The binder covered a surface of thioredoxin from Microbacteriaceae made mostly of loops: a tryptophan beside the Cys-Gly-Pro-Cys motif, a neighbouring Thr-Ser-Ile stretch, and a polar flank bearing aspartates and a glutamine.

Target sequence: MTIKHATTASFAQDVLSADKPVLVDFWASWCGPCIQMGPVLDAIDADHADAIDVVKVNVDENPDIAQQYHITSIPAFKVFQGGAVVKELVGSRPKAVFEREIEPFFSAQH

Starting sequence of the 68-residue minibinder: ENFWDRLRKMSSEETKEEMYRLAREYGISESKADEYVRQMEEAERKNPDAHGAPYLALMIFIYKYILQ

A model of the two together, with the target as the first chain:
């Protein structure tokens, strides 16, 4: 399954109105560490689709979203639940470390 | 090399100089530029495993005060 890219026009539908928690990856094409995290996000999307949605936002293409959510460096990751940010991570990290930090959201019943 | 490519290569110091230059050119108060410079410096200090703080600060400053 292909990870969805949200834009200013679709962010409310893709992220804010979603039924499941949404892990949002704020990235840009010039950001090597952002690209390196791609396989990690792909694995989470593939393995935990029943519990969490994964969405990407390109900050060059969506500067208003980047401003609204205070994205001051990348990669940045925010978990949205019920339209609110409930978890924030900044910077790249190994897959096991990243998954441990968001593991509570892999359980479908919260 | 286009404008955005140049911005991505700029140092933190070059980015600060450019932000104040643009503020003067477009009549934007120095205090607004100061706000973005402080955010950039804080992000660099707090997030050693993250990147792009000078570029993001300047890009968003341009978007908010010049391109709007």
């Amino acid at each position: 399954m292909t990870i969805k890219h949200a834009t200013t026009a679709s962010f409310a539908q893709d992220v804010l109105s979603a039924d499941k928690p949404v892990l949002v990856d704020f990235w840009a094409s010039w950001c090597g560490p952002c690209i390196q995290m791609g396989p990690v996000l792909d694995a989470i999307d593939a393995d935990h689709a029943d519990a969490i949605d994964v969405v990407k936002v390109n900050v060059d293409e969506n500067p208003d979203i980047a401003q609204q959510y205070h994205i001051t460096s990348i990669p940045a990751f925010k978990v949205f639940q019920g339209g609110a940010v409930v978890k924030e991570l900044v910077g790249s990290r190994p897959k096991a470390v990243f998954e441990r930090e968001i593991e509570p959201f892999f359980s479908a019943q919260h | 090399e286009n404008f955005w490519d140049r911005l991505r290569k700029m140092s933190s110091e070059e980015t600060k100089e450019e932000m104040y230059r643009l503020a003067r050119e477009y009549g934007i108060s120095e205090s607004k530029a100061d706000e973005y410079v402080r955010q950039m410096e804080e992000a660099e200090r707090k997030n050693p495993d993250a990147h792009g703080a000078p570029y993001l600060a300047l890009m968003i400053f341009i978007y908010k005060y010049i391109l709007q």

All structures and interface effects described here were computed, not measured. Each variant was made from, and compared with, the parent sequence, meaning the best design up to that point. Edits always refer to binder residues.

The first variant was Ala50Pro + His51Tyr, in the binder loop before helix 4. Ala50 had rested on target Ser73, while His51 lay against target Pro33 and shared a backbone hydrogen bond with target Ile74. With these edits, predicted association seemed to deteriorate. Tyr51 reached target Trp30 and Cys31, but binder Asp49 lost its backbone bond to target Ser92, suggesting a displaced loop.

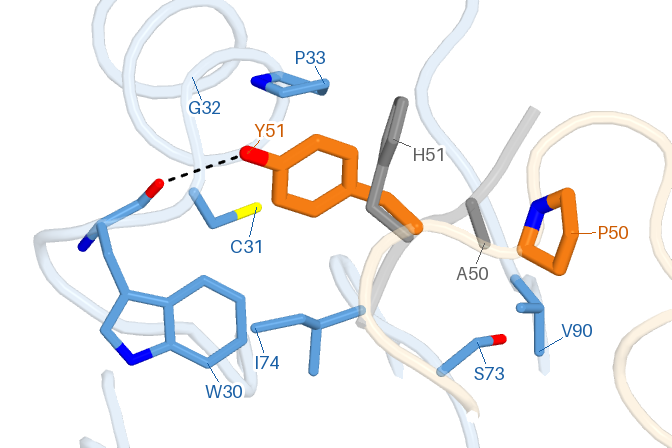
Ala50Pro + His51Tyr near target Trp30, Pro33 and Ser73, with old side chains gray, new ones orange and target residues blue. In every panel, a dashed line is a polar contact in that particular model; the description keeps to bonds found in a majority of the models.

Ala50Ile + Tyr55Phe changed the same alanine and a helix 4 tyrosine that touched target Trp30 and hydrogen-bonded to target Asp60. The pair yielded a far looser predicted binder. No reliable pose emerged, so added loop bulk and the missing hydroxyl both remained possible causes.

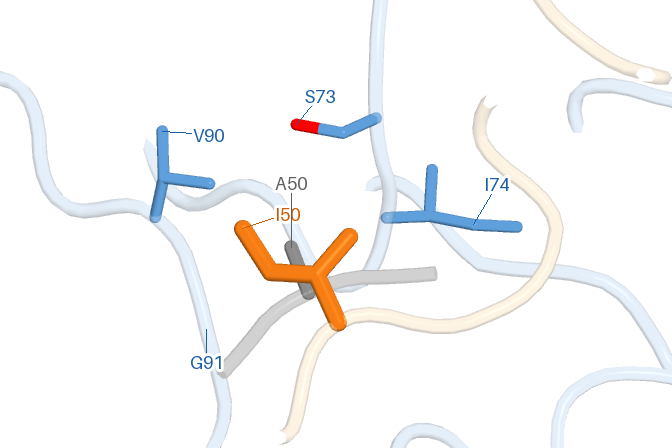
Ala50Ile near target Ser73, Ile74 and Val90.

Ala43Gly + Asn47His + Tyr55Phe altered that tyrosine along with residues contacting target Thr72 and Val90, respectively. Computed binding was far lower. The binder could not be placed with confidence, and although Tyr55Phe had recurred, it was never tested alone.

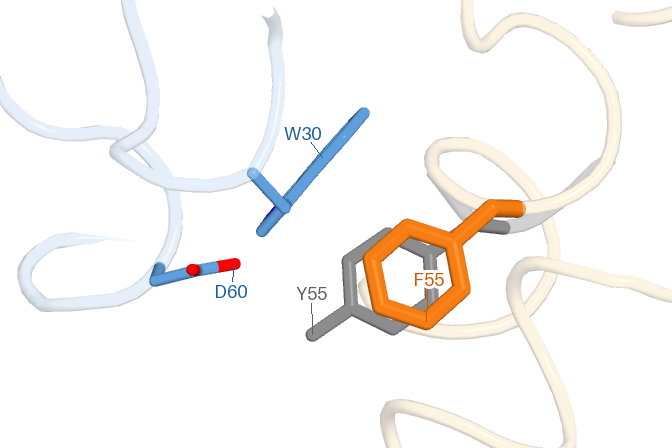
Tyr55Phe beside target Trp30 and Asp60.

Ala43Ser + His51Glu replaced the helix 3 alanine on target Thr72 and the histidine on target Pro33. Prediction placed it far above the parent sequence, and it was carried forward. Ser43 hydrogen-bonded to target Thr72 and Ser73, while Glu51 kept the backbone bond and added contact with target Cys31. Giving that polar stretch a partner probably helped, though neither edit was isolated.

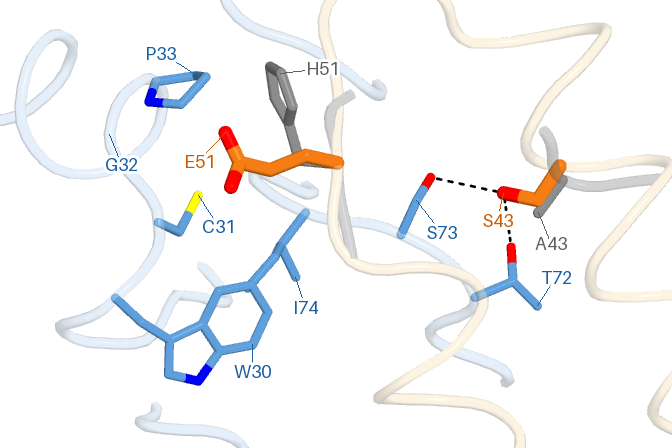
Ala43Ser + His51Glu with target Cys31, Pro33, Thr72 and Ser73.

Arg8Met + Glu51Ser + Lys64Tyr changed residues that lay on target Trp30, met target Cys31 and Pro33, and grazed target Gln67, respectively. In the model, the combination seemed highly unfavorable to binding. Met8 and Tyr64 made contact, but Ser51 retained only its backbone bond, perhaps being too short to cover the proline.

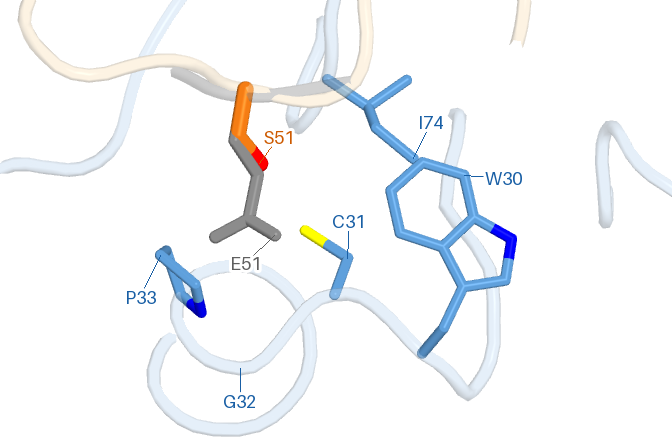
Glu51Ser near target Cys31, Pro33 and Ile74.

Ser43Asp + Glu51Gln + Met59Arg revisited both newly adopted residues and changed a helix 4 methionine resting on target Pro63. The substitutions enhanced predicted affinity, and this became the parent sequence. Asp43 kept the hydrogen bonds and Gln51 stayed on target Pro33. Arg59 bonded to the backbone of target Val59 and formed a salt bridge with target Asp60, which lost its bond to binder Tyr55. The charge pairing plausibly contributed.

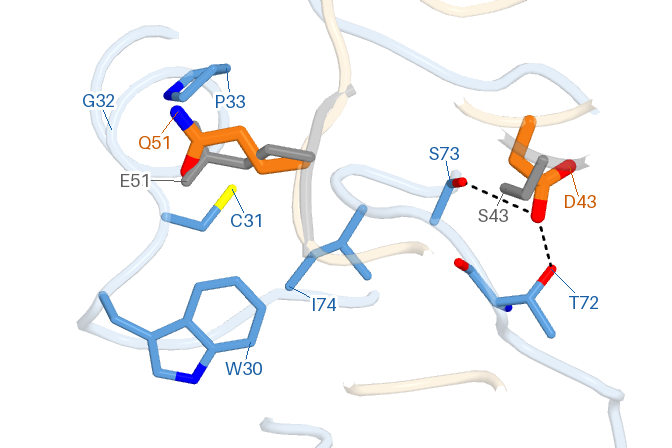
Ser43Asp + Glu51Gln with target Pro33, Thr72 and Ser73.

Gly52His + Ala53His + Arg59Phe replaced that arginine and two small residues that skimmed target Thr72. With these edits, modelled association seemed to deteriorate sharply. There was no dependable pose, but crowding and loss of the positive charge were both plausible reasons.

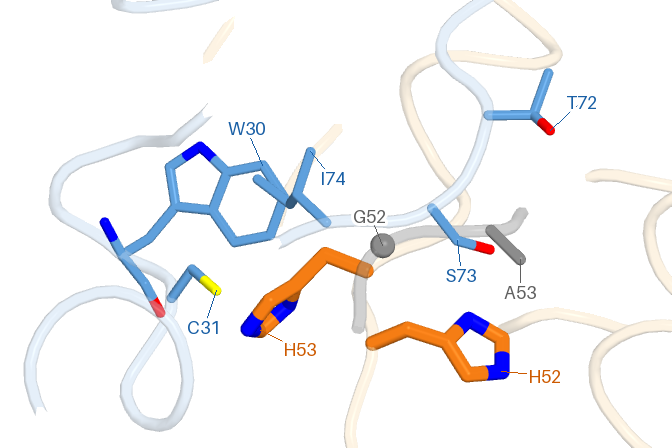
Gly52His + Ala53His laid onto the earlier design's pose, near target Trp30, Thr72 and Ser73.

Asp43Ser + Leu56Trp restored the earlier serine opposite target Thr72 and Ser73, and enlarged a leucine nestled among target Trp30, Thr72, Ser73 and Ile74. This yielded a much looser binder in prediction. Its placement was uncertain, but since serine had served before, an oversized tryptophan was the likelier cause.

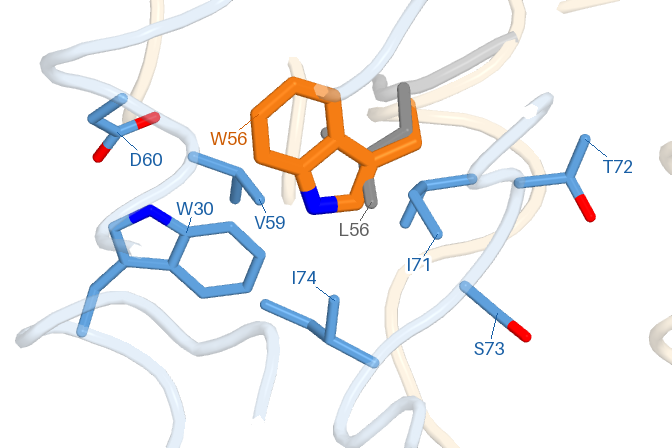
Leu56Trp among target Trp30, Thr72, Ser73 and Ile74.

Asp43Glu + Asp49Asn + Leu56Ile made conservative changes at those two positions and at the loop aspartate on target Gly91 and Ser92. Expected binding was much lower. Ile56 did not reach target Trp30, and binder Arg59 lost its bond to target Val59. Isoleucine's branching near the backbone may have fitted poorly, though the other edits could have shared the blame.

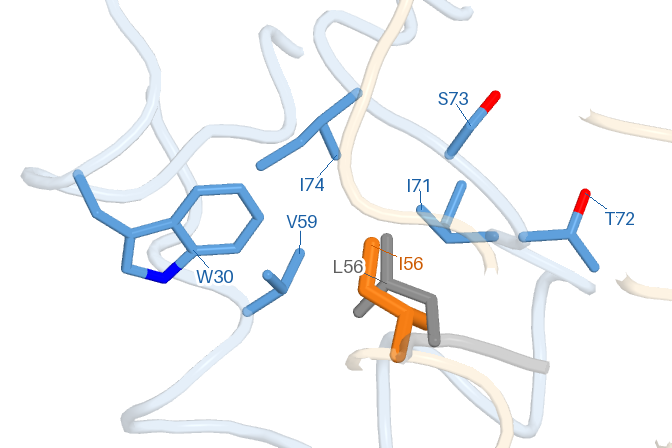
Leu56Ile near target Trp30, Val59 and Ile74.

Arg59Gln + Ile60Tyr + Lys64Ile changed the salt-bridging arginine, an isoleucine on target Gln67 and His70, and the lysine near target Gln67. Computation placed it far below the parent sequence. Tyr60 gained hydrogen bonds to the backbone of target Ala66 and Ile71, but Gln59 hardly reached the target and binder Leu56 left target Trp30. Those losses apparently outweighed the gains.

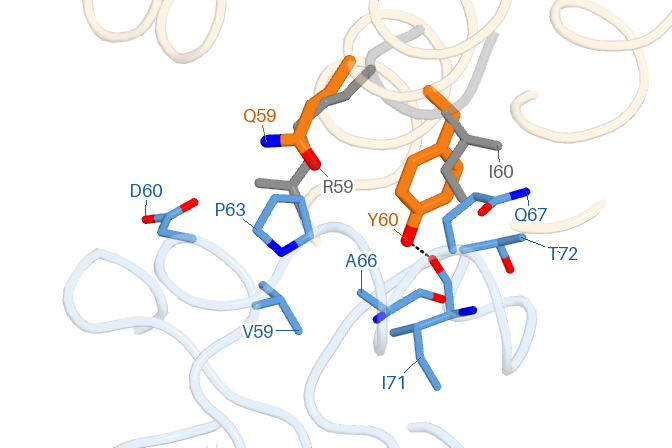
Arg59Gln + Ile60Tyr with target Asp60, Ala66, Gln67 and Ile71.

Arg59Ala, alone, removed the side chain that held target Val59 and Asp60. It seemed strongly unfavorable to predicted binding. Alanine made no lasting contact, and a restored bond from binder Tyr55 to target Asp60 did not compensate, implying that the arginine's interactions mattered in their own right.

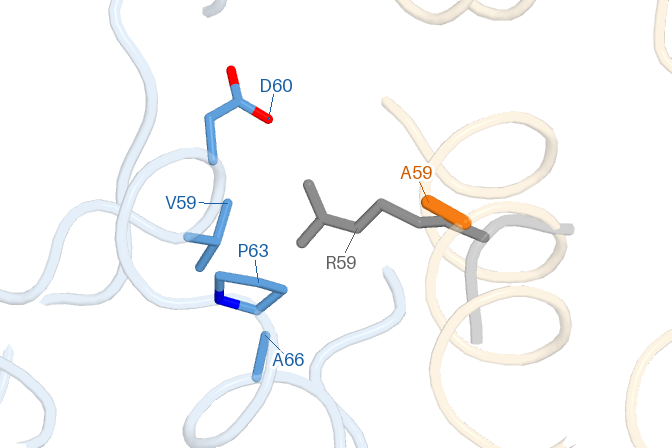
Arg59Ala beside target Val59 and Asp60.

Gln51Glu returned a charge to the residue touching target Pro33 and Ile74. The substitution was about neutral for computed affinity, and Gln51 stayed. Contacts were unchanged, suggesting that the earlier gain had come mainly from Ser43Asp, Met59Arg or both.

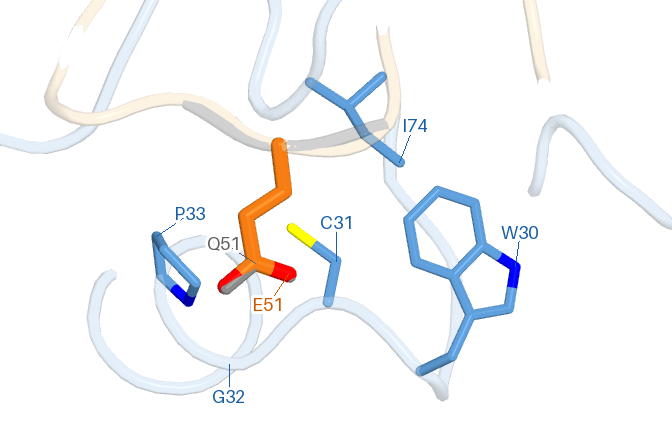
Gln51Glu near target Pro33 and Ile74.

Ala53Ile enlarged a residue that only brushed target Thr72 and Ser73. With it, predicted association seemed to deteriorate greatly. Ile53 pressed on target Ser73, while binder Asp49 lost its packing on target Gly91 and Ser92 and its backbone bond to the latter. The bulk probably levered the loop away.

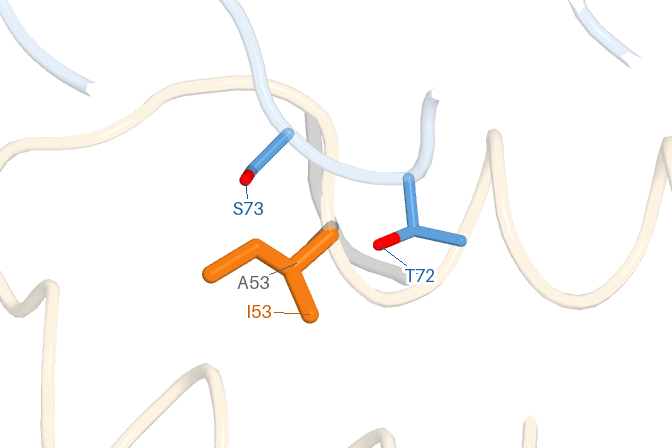
Ala53Ile beside target Thr72 and Ser73.

Tyr63Arg replaced a helix 4 tyrosine lying on target Pro63. It yielded a tighter predicted binder and entered the parent sequence. Arg63 preserved the proline contact and added a salt bridge to target Asp64 and a hydrogen bond to target Gln67. Its long stem could apparently pack while its charged tip served the polar flank.

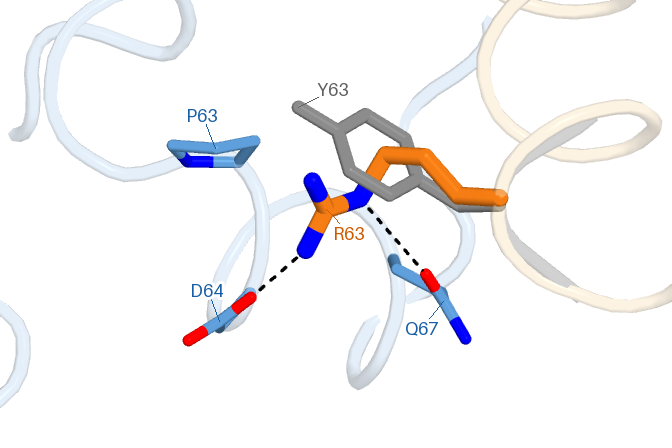
Tyr63Arg with target Pro63, Asp64 and Gln67.

Ala50Arg changed a loop alanine in light contact with target Ser73, Ile74, Pro75, Val90 and Gly91. Modelled binding was lower. Arg50 settled on target Val90 as binder Asn47 left it, and binder Asp49 lost packing, so the arginine may have displaced its neighbours.

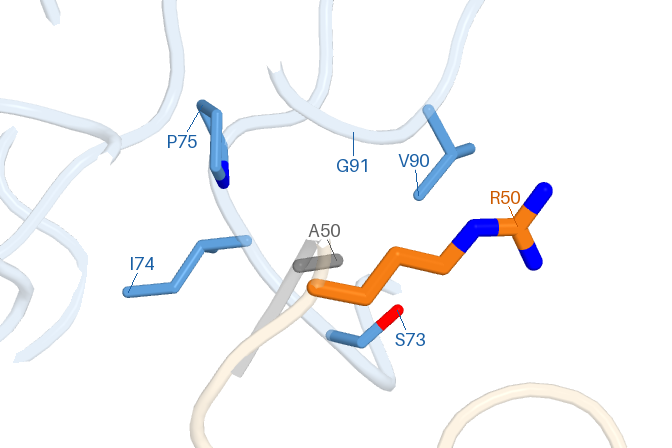
Ala50Arg near target Ser73, Val90 and Gly91.

Arg8Lys + Gln39Leu + Gly52Ala altered the arginine on target Trp30, a glutamine grazing target His70 and Thr72, and the glycine near target Trp30 and Thr72. Prediction put it far below the parent sequence. Lys8 formed a salt bridge with target Asp60, but the binder lost packing on target Pro33, Ser73 and Ser92. The added methyl at position 52 may have shifted the loop, though it was not tested alone.

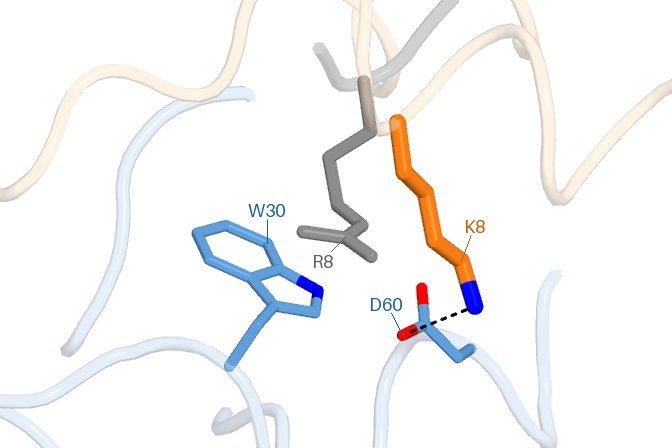
Arg8Lys beside target Trp30 and Asp60.

Ala50Pro + Gly52Ala + Leu56Ile changed two loop residues with only faint contacts and the leucine between target Trp30 and Ile74. Together they seemed very unfavorable to computed binding. No trustworthy pose was available to explain this, although each edit had already appeared in a poorer variant.

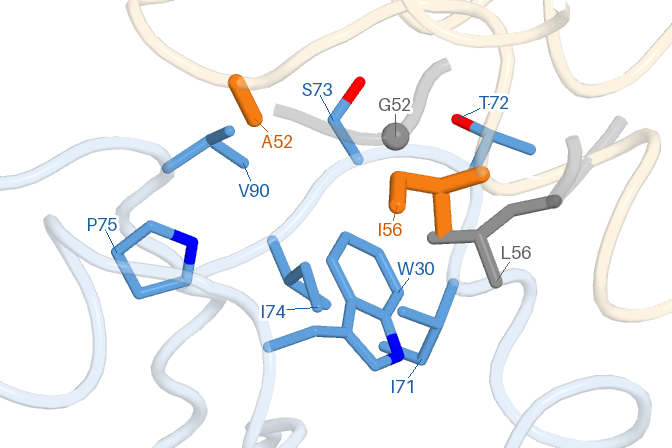
Gly52Ala + Leu56Ile near target Trp30, Thr72 and Ile74.

Ala53Gln + Leu56Tyr + Ile60Ala changed that leucine, the alanine near target Ser73 and the isoleucine on target Gln67 and His70. The substitutions greatly reduced predicted affinity. Tyr56 hydrogen-bonded to target Asp60 but left target Ser73, and Ala60 had no stable contact. Crowding at the centre and lost packing at the flank could both have contributed.

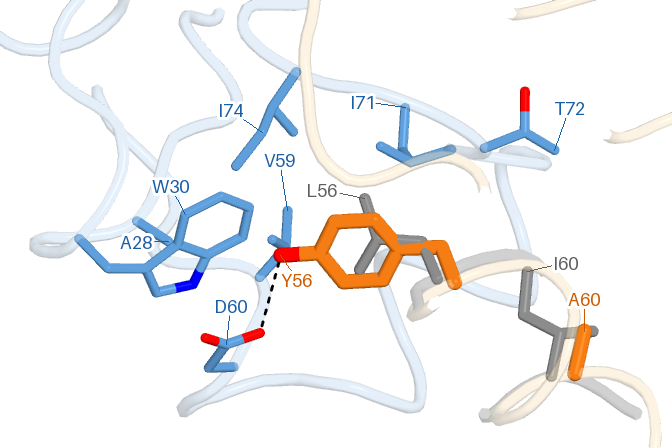
Leu56Tyr + Ile60Ala with target Trp30, Val59, Asp60 and Ile74.

The best design carried Ala43Asp + His51Gln + Met59Arg + Tyr63Arg. It was predicted to bind far better than the start, with a confidently modelled interface.

Final sequence: ENFWDRLRKMSSEETKEEMYRLAREYGISESKADEYVRQMEEDERKNPDAQGAPYLALRIFIRKYILQ

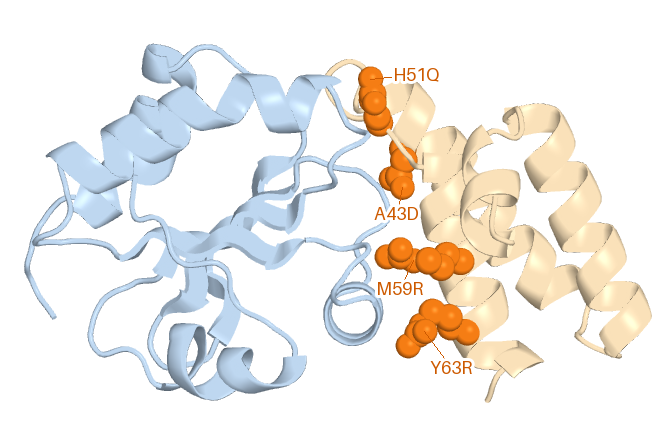
The final complex, with the target pale blue, the binder pale orange and side chains that differ from the start as orange spheres.

Overall, the predictions favored a snug centre with polar partners around it. Binder position 56 fared best as leucine against target Trp30 and the Thr72 to Ile74 stretch, with binder Arg8 and Tyr55 also covering the tryptophan and Ile60 resting on target Gln67 and His70. Position 43 suited a short hydrogen-bonding side chain, aspartate or serine, facing target Thr72. Position 51 accepted glutamine or glutamate over target Pro33, while the backbones of binder residues 49 and 51 paired with target Ser92 and Ile74. Single edits gave the clearest support to arginines at binder positions 59 and 63, opposite target Asp60 and Asp64.

The predictions disfavored removing Arg59 or adding bulk at binder Ala50 and Ala53. Replacing binder Gly52, Tyr55 or Leu56 also fared poorly, though these were only tested alongside other edits. New contacts rarely paid when they came at the expense of the loop's backbone bonds or the central leucine's fit.